# Side-chain swaps in a minibinder against ribosomal protein uL6

The target was the large ribosomal subunit protein uL6 from Alphaproteobacteria.

Target sequence: MSRIGKNPVALPSGVTAEIGADAFSAKGKLGQLFVPLHDEVDVAIEDNLVKVTPKTETKRARAMWGTMRARVQNAVTGVSEGFTINLEINGVGYRAAVEGKNLVLSLGFSHPVNYPIPEGITMKCEKPTSVSIHGADKQKVGQIAAEIRAFRPPEPFKGKGVKYESETILRKEGKKK

Starting binder sequence: QHHPPEYQLVISLRFGRRLVVAVFTIRTEEERRREVREALLEVMRRYGVSEAEIEVRERVRRLN

Computed backbone of the complex, before any changes:
């Protein structure tokens, strides 16, 4: 049947959660995040558990429940542990470094790409060919990673460019000799 | 050589139409009192409410 009430979100140590008029919020060592409330979904906190339930048994309410529960989980995880995306840079002369408040990338353009590091985001380059992006807001971390990858996406055949660490670059069958 | 007991402290602060819940791992009564006092003061400062307007509930559960 449904996941209604079966999978509450646990609040870990160091997290403060609030149910206000318009939003659920979580605060932890990595910051504070807000999740807007929806009229068809109830959010309640019992002890250290955040329960998200649909107000009705309609298919729409159950879909909104799943979305809301995921957002609450991501907020709680984000402010306590954070989210990290790792990027790899492939190609001769392609590299990245953190310089002051910017991520500076050399990706074969006539000029370096200068990406300002957004507030609440930490970036590290353990190697000139790797970029680690960390923050509390899962959606923001993902958006930033996608923007950086978009400067030079991987080539279909040689894989030169910026890719997610977990990404596999597939070669097309029938490539011309 | 012995690992002292740890407890989960859950502090619930209700005022007006709001509920604030803070969770901690504690080992001593002093830690419990400190976290409760700090949570209460934070709510008072952040929302401009007096202590009399806040219903405080504590739950303590042993973890090990």
């Amino acid at each position: 049947m449904s996941r209604i009430g079966k999978n509450p979100v646990a609040l870990p140590s160091g997290v403060t959660a609030e149910i206000g008029a318009d939003a659920f919020s979580a605060k932890g060592k990595l910051g504070q995040l807000f999740v807007p409330l929806h009229d068809e979904v109830d959010v309640a906190i019992e002890d250290n558990l955040v329960k998200v339930t649909p107000k009705t048994e309609t298919k729409r309410a159950r879909a909104m429940w799943g979305t809301m529960r995921a957002r609450v989980q991501n907020a709680v995880t984000g402010v306590s542990e954070g989210f990290t995306i790792n990027l790899e840079i492939n190609g001769v002369g392609y590299r990245a470094a953190v310089e002051g408040k910017n991520l500076v990338l050399s990706l074969g353009f006539s000029h370096p790409v200068n990406y300002p590091i957004p507030e609440g985001i930490t970036m590290k380059c353990e190697k000139p060919t790797s970029v680690s992006i960390h923050g509390a807001d899962k959606q923001k971390v993902g958006q930033i990673a996608a923007e950086i990858r978009a400067f030079r996406p991987p080539e279909p055949f040689k894989g030169k460019g910026v890719k997610y660490e977990s990404e596999t670059i597939l070669r097309k069958e029938g490539k011309k000799k | 050589q012995h690992h002292p007991p740890e407890y989960q402290l859950v502090i619930s602060l209700r005022f007006g139409r709001r509920l604030v819940v803070a969770v901690f791992t504690i080992r001593t009564e002093e830690e419990r009192r400190r976290e409760v006092r700090e949570a209460l003061l934070e709510v008072m400062r952040r929302y401009g409410v007096s202590e009399a307007e806040i219903e405080v509930r504590e739950r303590v559960r042993r973890l090990n």

All structures and binding effects described here were predicted by computation, and none was measured in the laboratory.

## L19I and R59L

With L19I and R59L, the binder was predicted to underperform the running best, initially the starting design. In the binder's second strand, isoleucine kept the backbone hydrogen bond to target I19 and added packing against it. In the third strand, leucine only packed against target D47, where arginine had formed a salt bridge. Losing that charge pair may have outweighed the new packing, although binder Q8 and Y47 also lost packing.

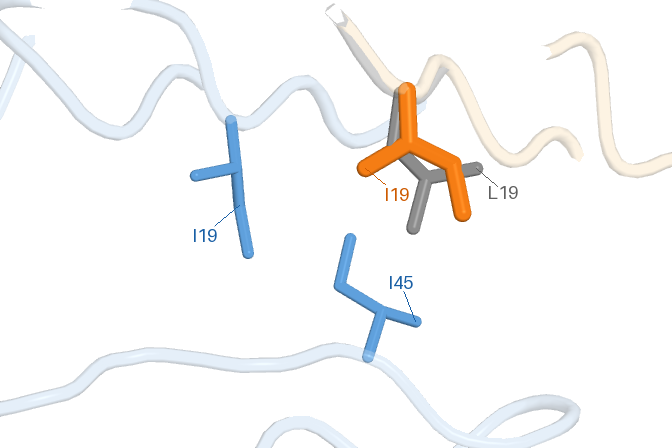
L19I beside target I19 and I45, with the old side chain gray, the new one orange and target residues blue. Throughout, dashed lines are the polar contacts of just the one model drawn; the text goes by what most predictions agree on, which may be fewer bonds.

## V21F, A22V and Y47P

The predicted effect of V21F, A22V and Y47P on binding was a large reduction, and the variant could not be placed reliably. In the second strand, V21 had packed against target L11 and I45, and A22 against target T16; helical Y47 had hydrogen-bonded to target E18. Larger side chains may have crowded the strand, or proline may have disturbed the helix.

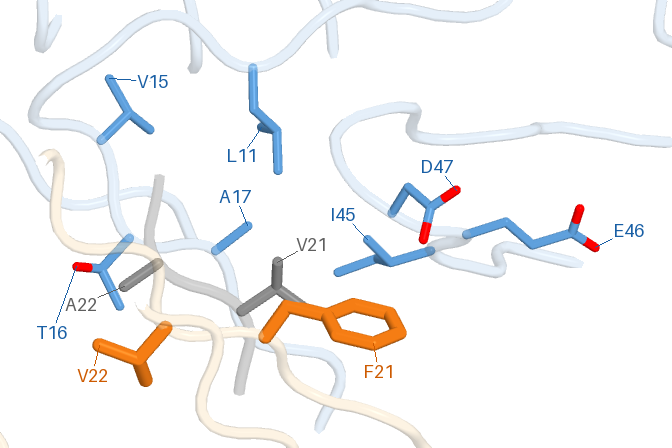
V21F and A22V overlaid on the earlier pose, near target L11, T16 and I45.

## R17M, V23I and F24V

R17M, V23I and F24V together likely made a much looser binder, whose position was uncertain. Loop residue R17 and strand residue F24 had only grazed the target. V23, however, had packed against target L11, P12, S13 and N48 and formed backbone hydrogen bonds with G14 and V15. Its enlargement was thus the natural suspect, though it was not tested alone.

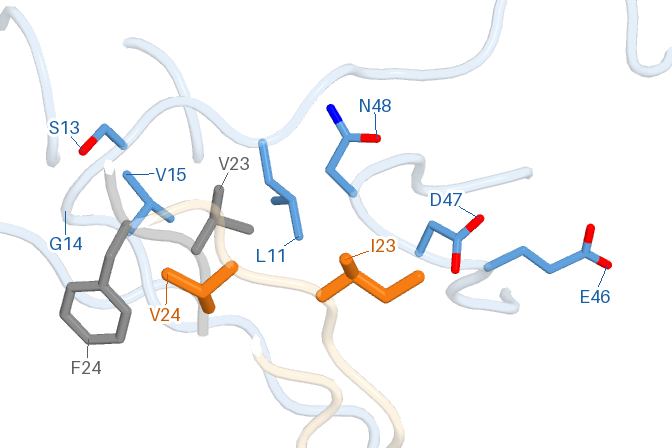
V23I and F24V overlaid on the earlier pose, near target L11, S13, V15 and N48.

## V21L

The V21L swap severely hurt predicted binding and left no dependable model of the complex. Valine had combined packing on target L11 and I45 with a backbone hydrogen bond to A17. Since leucine is also hydrophobic, this lone swap suggested that shape mattered: valine is shorter, and its β-branching suits a strand.

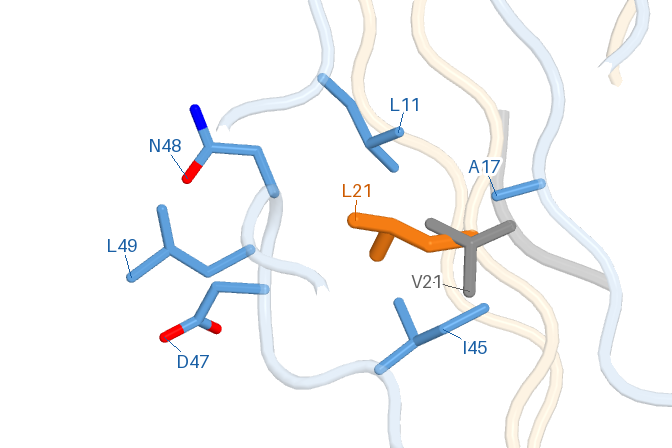
V21L with target L11, A17, I45 and D47.

## Q8G, L19F and R59F

The variant carrying Q8G, L19F and R59F fell far short of the running best in prediction, with no settled binding mode. Glycine removed the first-strand side chain that had packed on target N48. Phenylalanine added bulk where the binder's backbone paired with target I19, and at position 59 it could not replace the salt bridge to target D47. Any of these could have contributed.

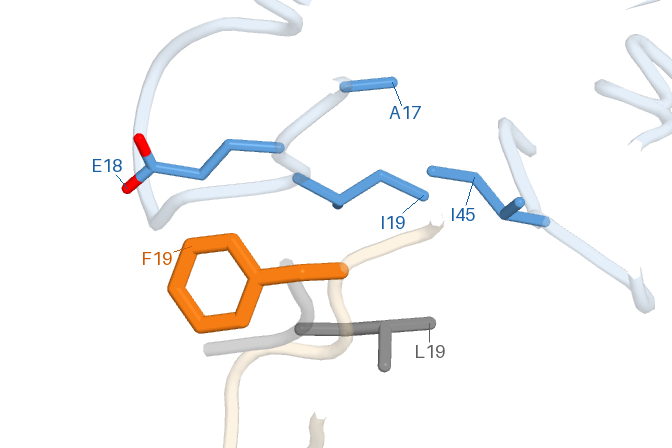
L19F overlaid on the earlier pose, near target A17, E18, I19 and I45.

## V21Y, A22N and R46D

V21Y, A22N and R46D brought a steep reduction in computed binding, and the pose became unreliable. Aspartate could in principle have relieved the like-charge encounter between the binder's helical R46 and target K27. Yet tyrosine and asparagine enlarged the side chains facing target L11, I45 and T16, consistent with the earlier losses when V21 grew.

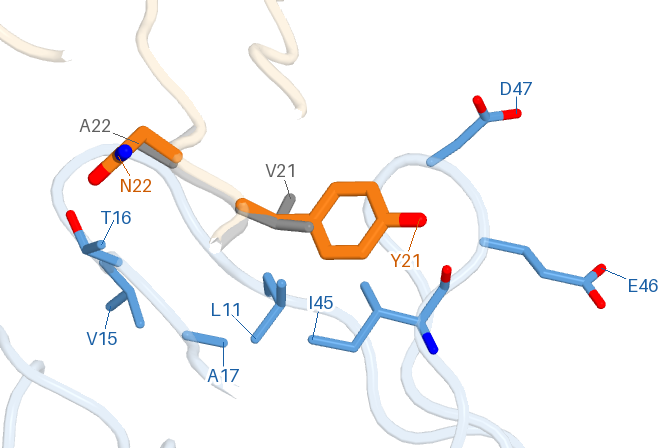
V21Y and A22N overlaid on the earlier pose, near target L11, T16 and I45.

## V10T

V10T likely made the binder tighter, and this variant became the running best. Threonine, similar to valine in shape, preserved the first strand's packing on target D47 and N48 while adding a hydrogen bond to D47. Binder Q8 exchanged packing for a hydrogen bond to N48, and V23 lost its packing there. A hydroxyl plausibly suited this polar target loop.

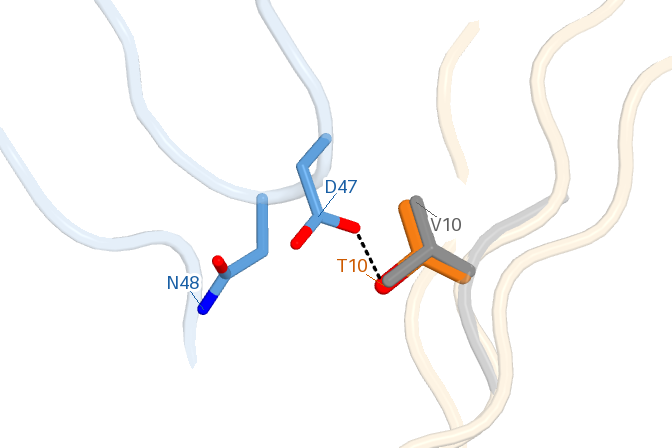
V10T beside target D47 and N48.

## R46E and R59E

The R46E and R59E swaps greatly weakened predicted binding. In the running best, R46 had only brushed target E18 and Q32, while R59 packed on target D47. Binder E46 gained a salt bridge to target K27, but E59 placed a negative charge close to D47. That repulsion may have outweighed the new bridge.

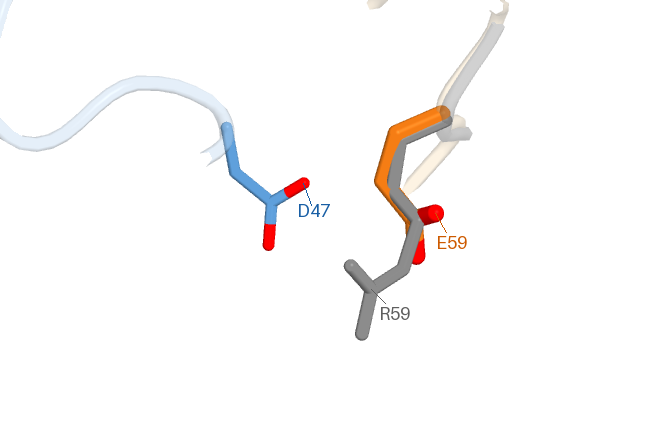
R59E beside target D47.

## L19E, R46W and R59S

Modelled with L19E, R46W and R59S, the binder performed far below the running best and had no trustworthy placement. Glutamate introduced charge where the strand paired with hydrophobic target I19, tryptophan enlarged a marginal helix contact, and serine was probably too short to maintain packing on target D47. Their effects could not be separated.

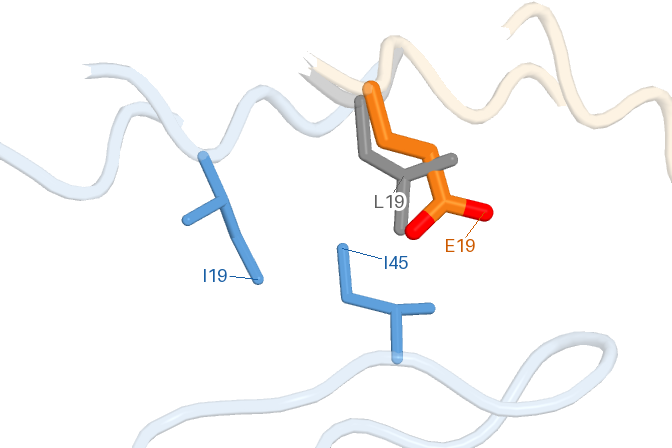
L19E overlaid on the earlier pose, near target I19 and I45.

## V23D

The computed effect of V23D was a large loss of binding, with the complex left unresolved. Valine had rested against target L11, P12 and S13, beside its backbone bonds to G14 and V15. Aspartate favors strands poorly and would probably have had to bury its charge against a largely nonpolar patch.

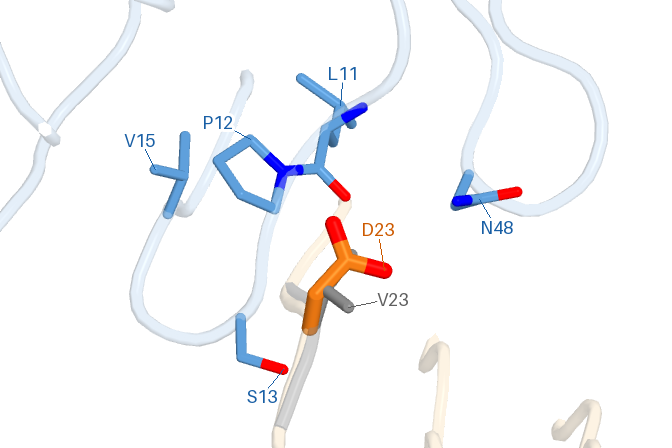
V23D overlaid on the earlier pose, near target L11, P12, S13, V15 and N48.

## Y47K and R59K

Y47K and R59K were predicted to give a much looser binder. Binder K47 replaced tyrosine's hydrogen bond to target E18 with a salt bridge, K59 added a bridge to target D47 while retaining its packing, and binder E42 paired with target K27. These apparently favorable contacts did not explain the loss, and additional salt bridges were evidently no guarantee of improvement.

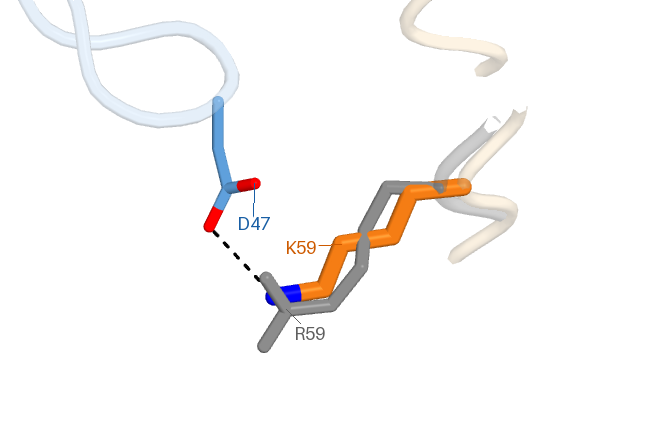
R59K beside target D47.

## R18N, V23Q and R61Y

The combination of R18N, V23Q and R61Y badly hurt predicted binding, leaving the binder's location in doubt. Asparagine removed the second-strand charge that had paired with target E18, and glutamine put a longer, polar side chain against target L11 and P12. Third-strand R61 had scarcely reached target N48, so the other swaps seemed likelier causes.

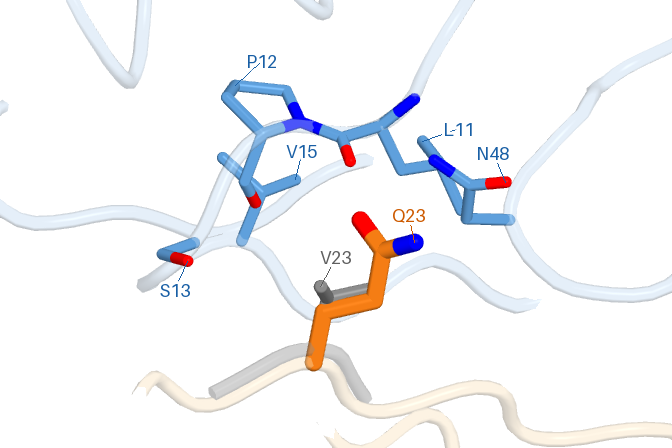
V23Q overlaid on the earlier pose, near target L11, P12, S13, V15 and N48.

## H3P and T10V

With H3P and T10V, the binder outperformed the running best in prediction and replaced it. Loop position 3 made no steady target contact before or after. The restored valine packed on target D47 but lost threonine's hydrogen bond and its packing on N48, and binder Q8 lost its hydrogen bond too. The contacts did not account for the gain. Because only H3P now distinguished the binder from the start, proline appeared beneficial, perhaps by stiffening the N-terminal loop.

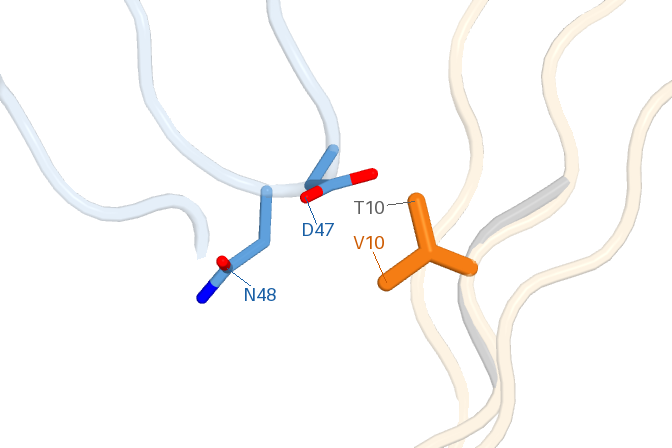
T10V beside target D47 and N48.

## F24Y, A39L and E58V

F24Y, A39L and E58V improved computed binding, and all were carried forward with H3P. Tyrosine, like phenylalanine, only skimmed target S13, while positions 39 and 58 had no steady target contact in either form. Leucine in the helix and valine in the third strand may have stabilized the binder's fold, but no single swap could be credited.

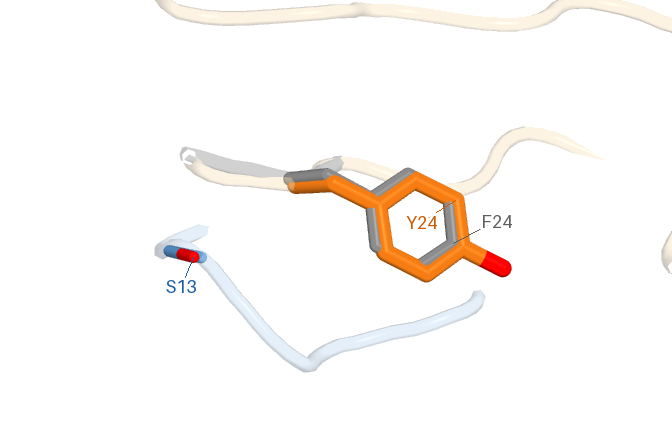
F24Y beside target S13.

## R17K and V20G

R17K and V20G likely loosened binding considerably, and no convincing pose emerged. The lysine swap conserved charge at a loop position that had hardly met target I19. Glycine, by contrast, removed valine's packing on target E18 and may have made the pairing strand too flexible.

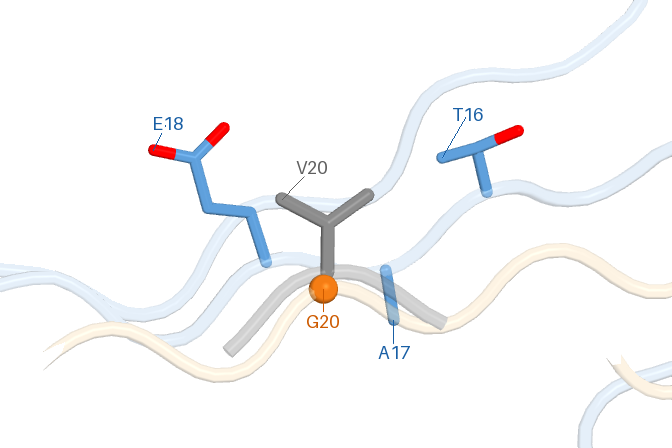
V20G overlaid on the earlier pose, near target T16, A17 and E18.

## Q8L and Y24G

The Q8L and Y24G swaps were roughly neutral for predicted binding and were not retained. Position 8 still only grazed target N48, and G24 lightly touched target S13 and G14. Binder R59 lost the salt bridge to target D47 that it had in the running best, suggesting that this bridge was dispensable here.

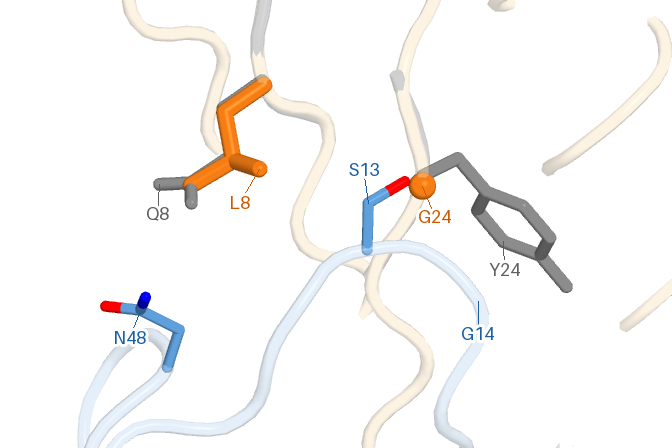
Y24G and Q8L with target S13, G14 and N48.

## The resulting design

The best design overall carried H3P, F24Y, A39L and E58V. It was predicted to bind far better than the start, with a confidently modelled interface.

Final binder sequence: QHPPPEYQLVISLRFGRRLVVAVYTIRTEEERRREVRELLLEVMRRYGVSEAEIEVRVRVRRLN

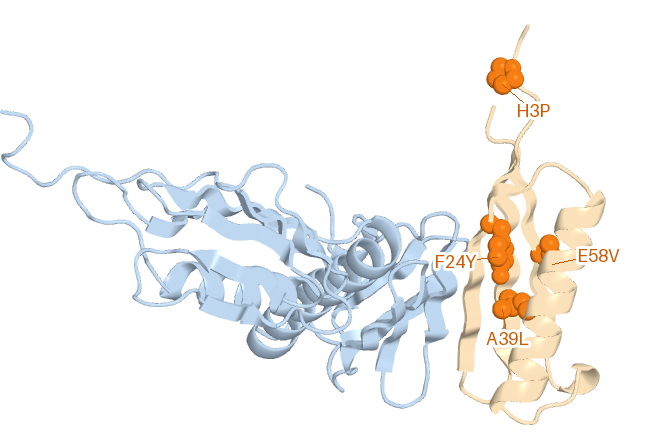
The final complex, with the target pale blue, the binder pale orange and side chains differing from the start as orange spheres.

## What the predictions favor against uL6

The predictions favor a binder strand that pairs with the target's backbone: L19 with target I19, V21 with A17, V23 with G14 and V15, and T25 with S13. Compact, hydrophobic valines suit positions 21 and 23, which pack on target L11 and I45 and on L11, P12 and S13, respectively. Every variant replacing either fared far worse, including V21L and V23D alone. Between them lies A22, against target T16, and just before them V20, against target E18; both are best retained, although neither was changed alone.

Around this strand, the final model meets acidic target residues with basic or hydrogen-bonding side chains. Binder R18, R46 and Y47 engage target E18, while R59 and R61 engage target D47, beside which position 10 accepts valine or threonine. Positions 8 and 24 appear tolerant, and swaps away from the interface can help.

The predictions argue against added bulk at position 21, charge at position 23 and, less certainly, glycine at position 20 or an acidic side chain facing target D47. They also caution against trading established side chains merely to gain salt bridges.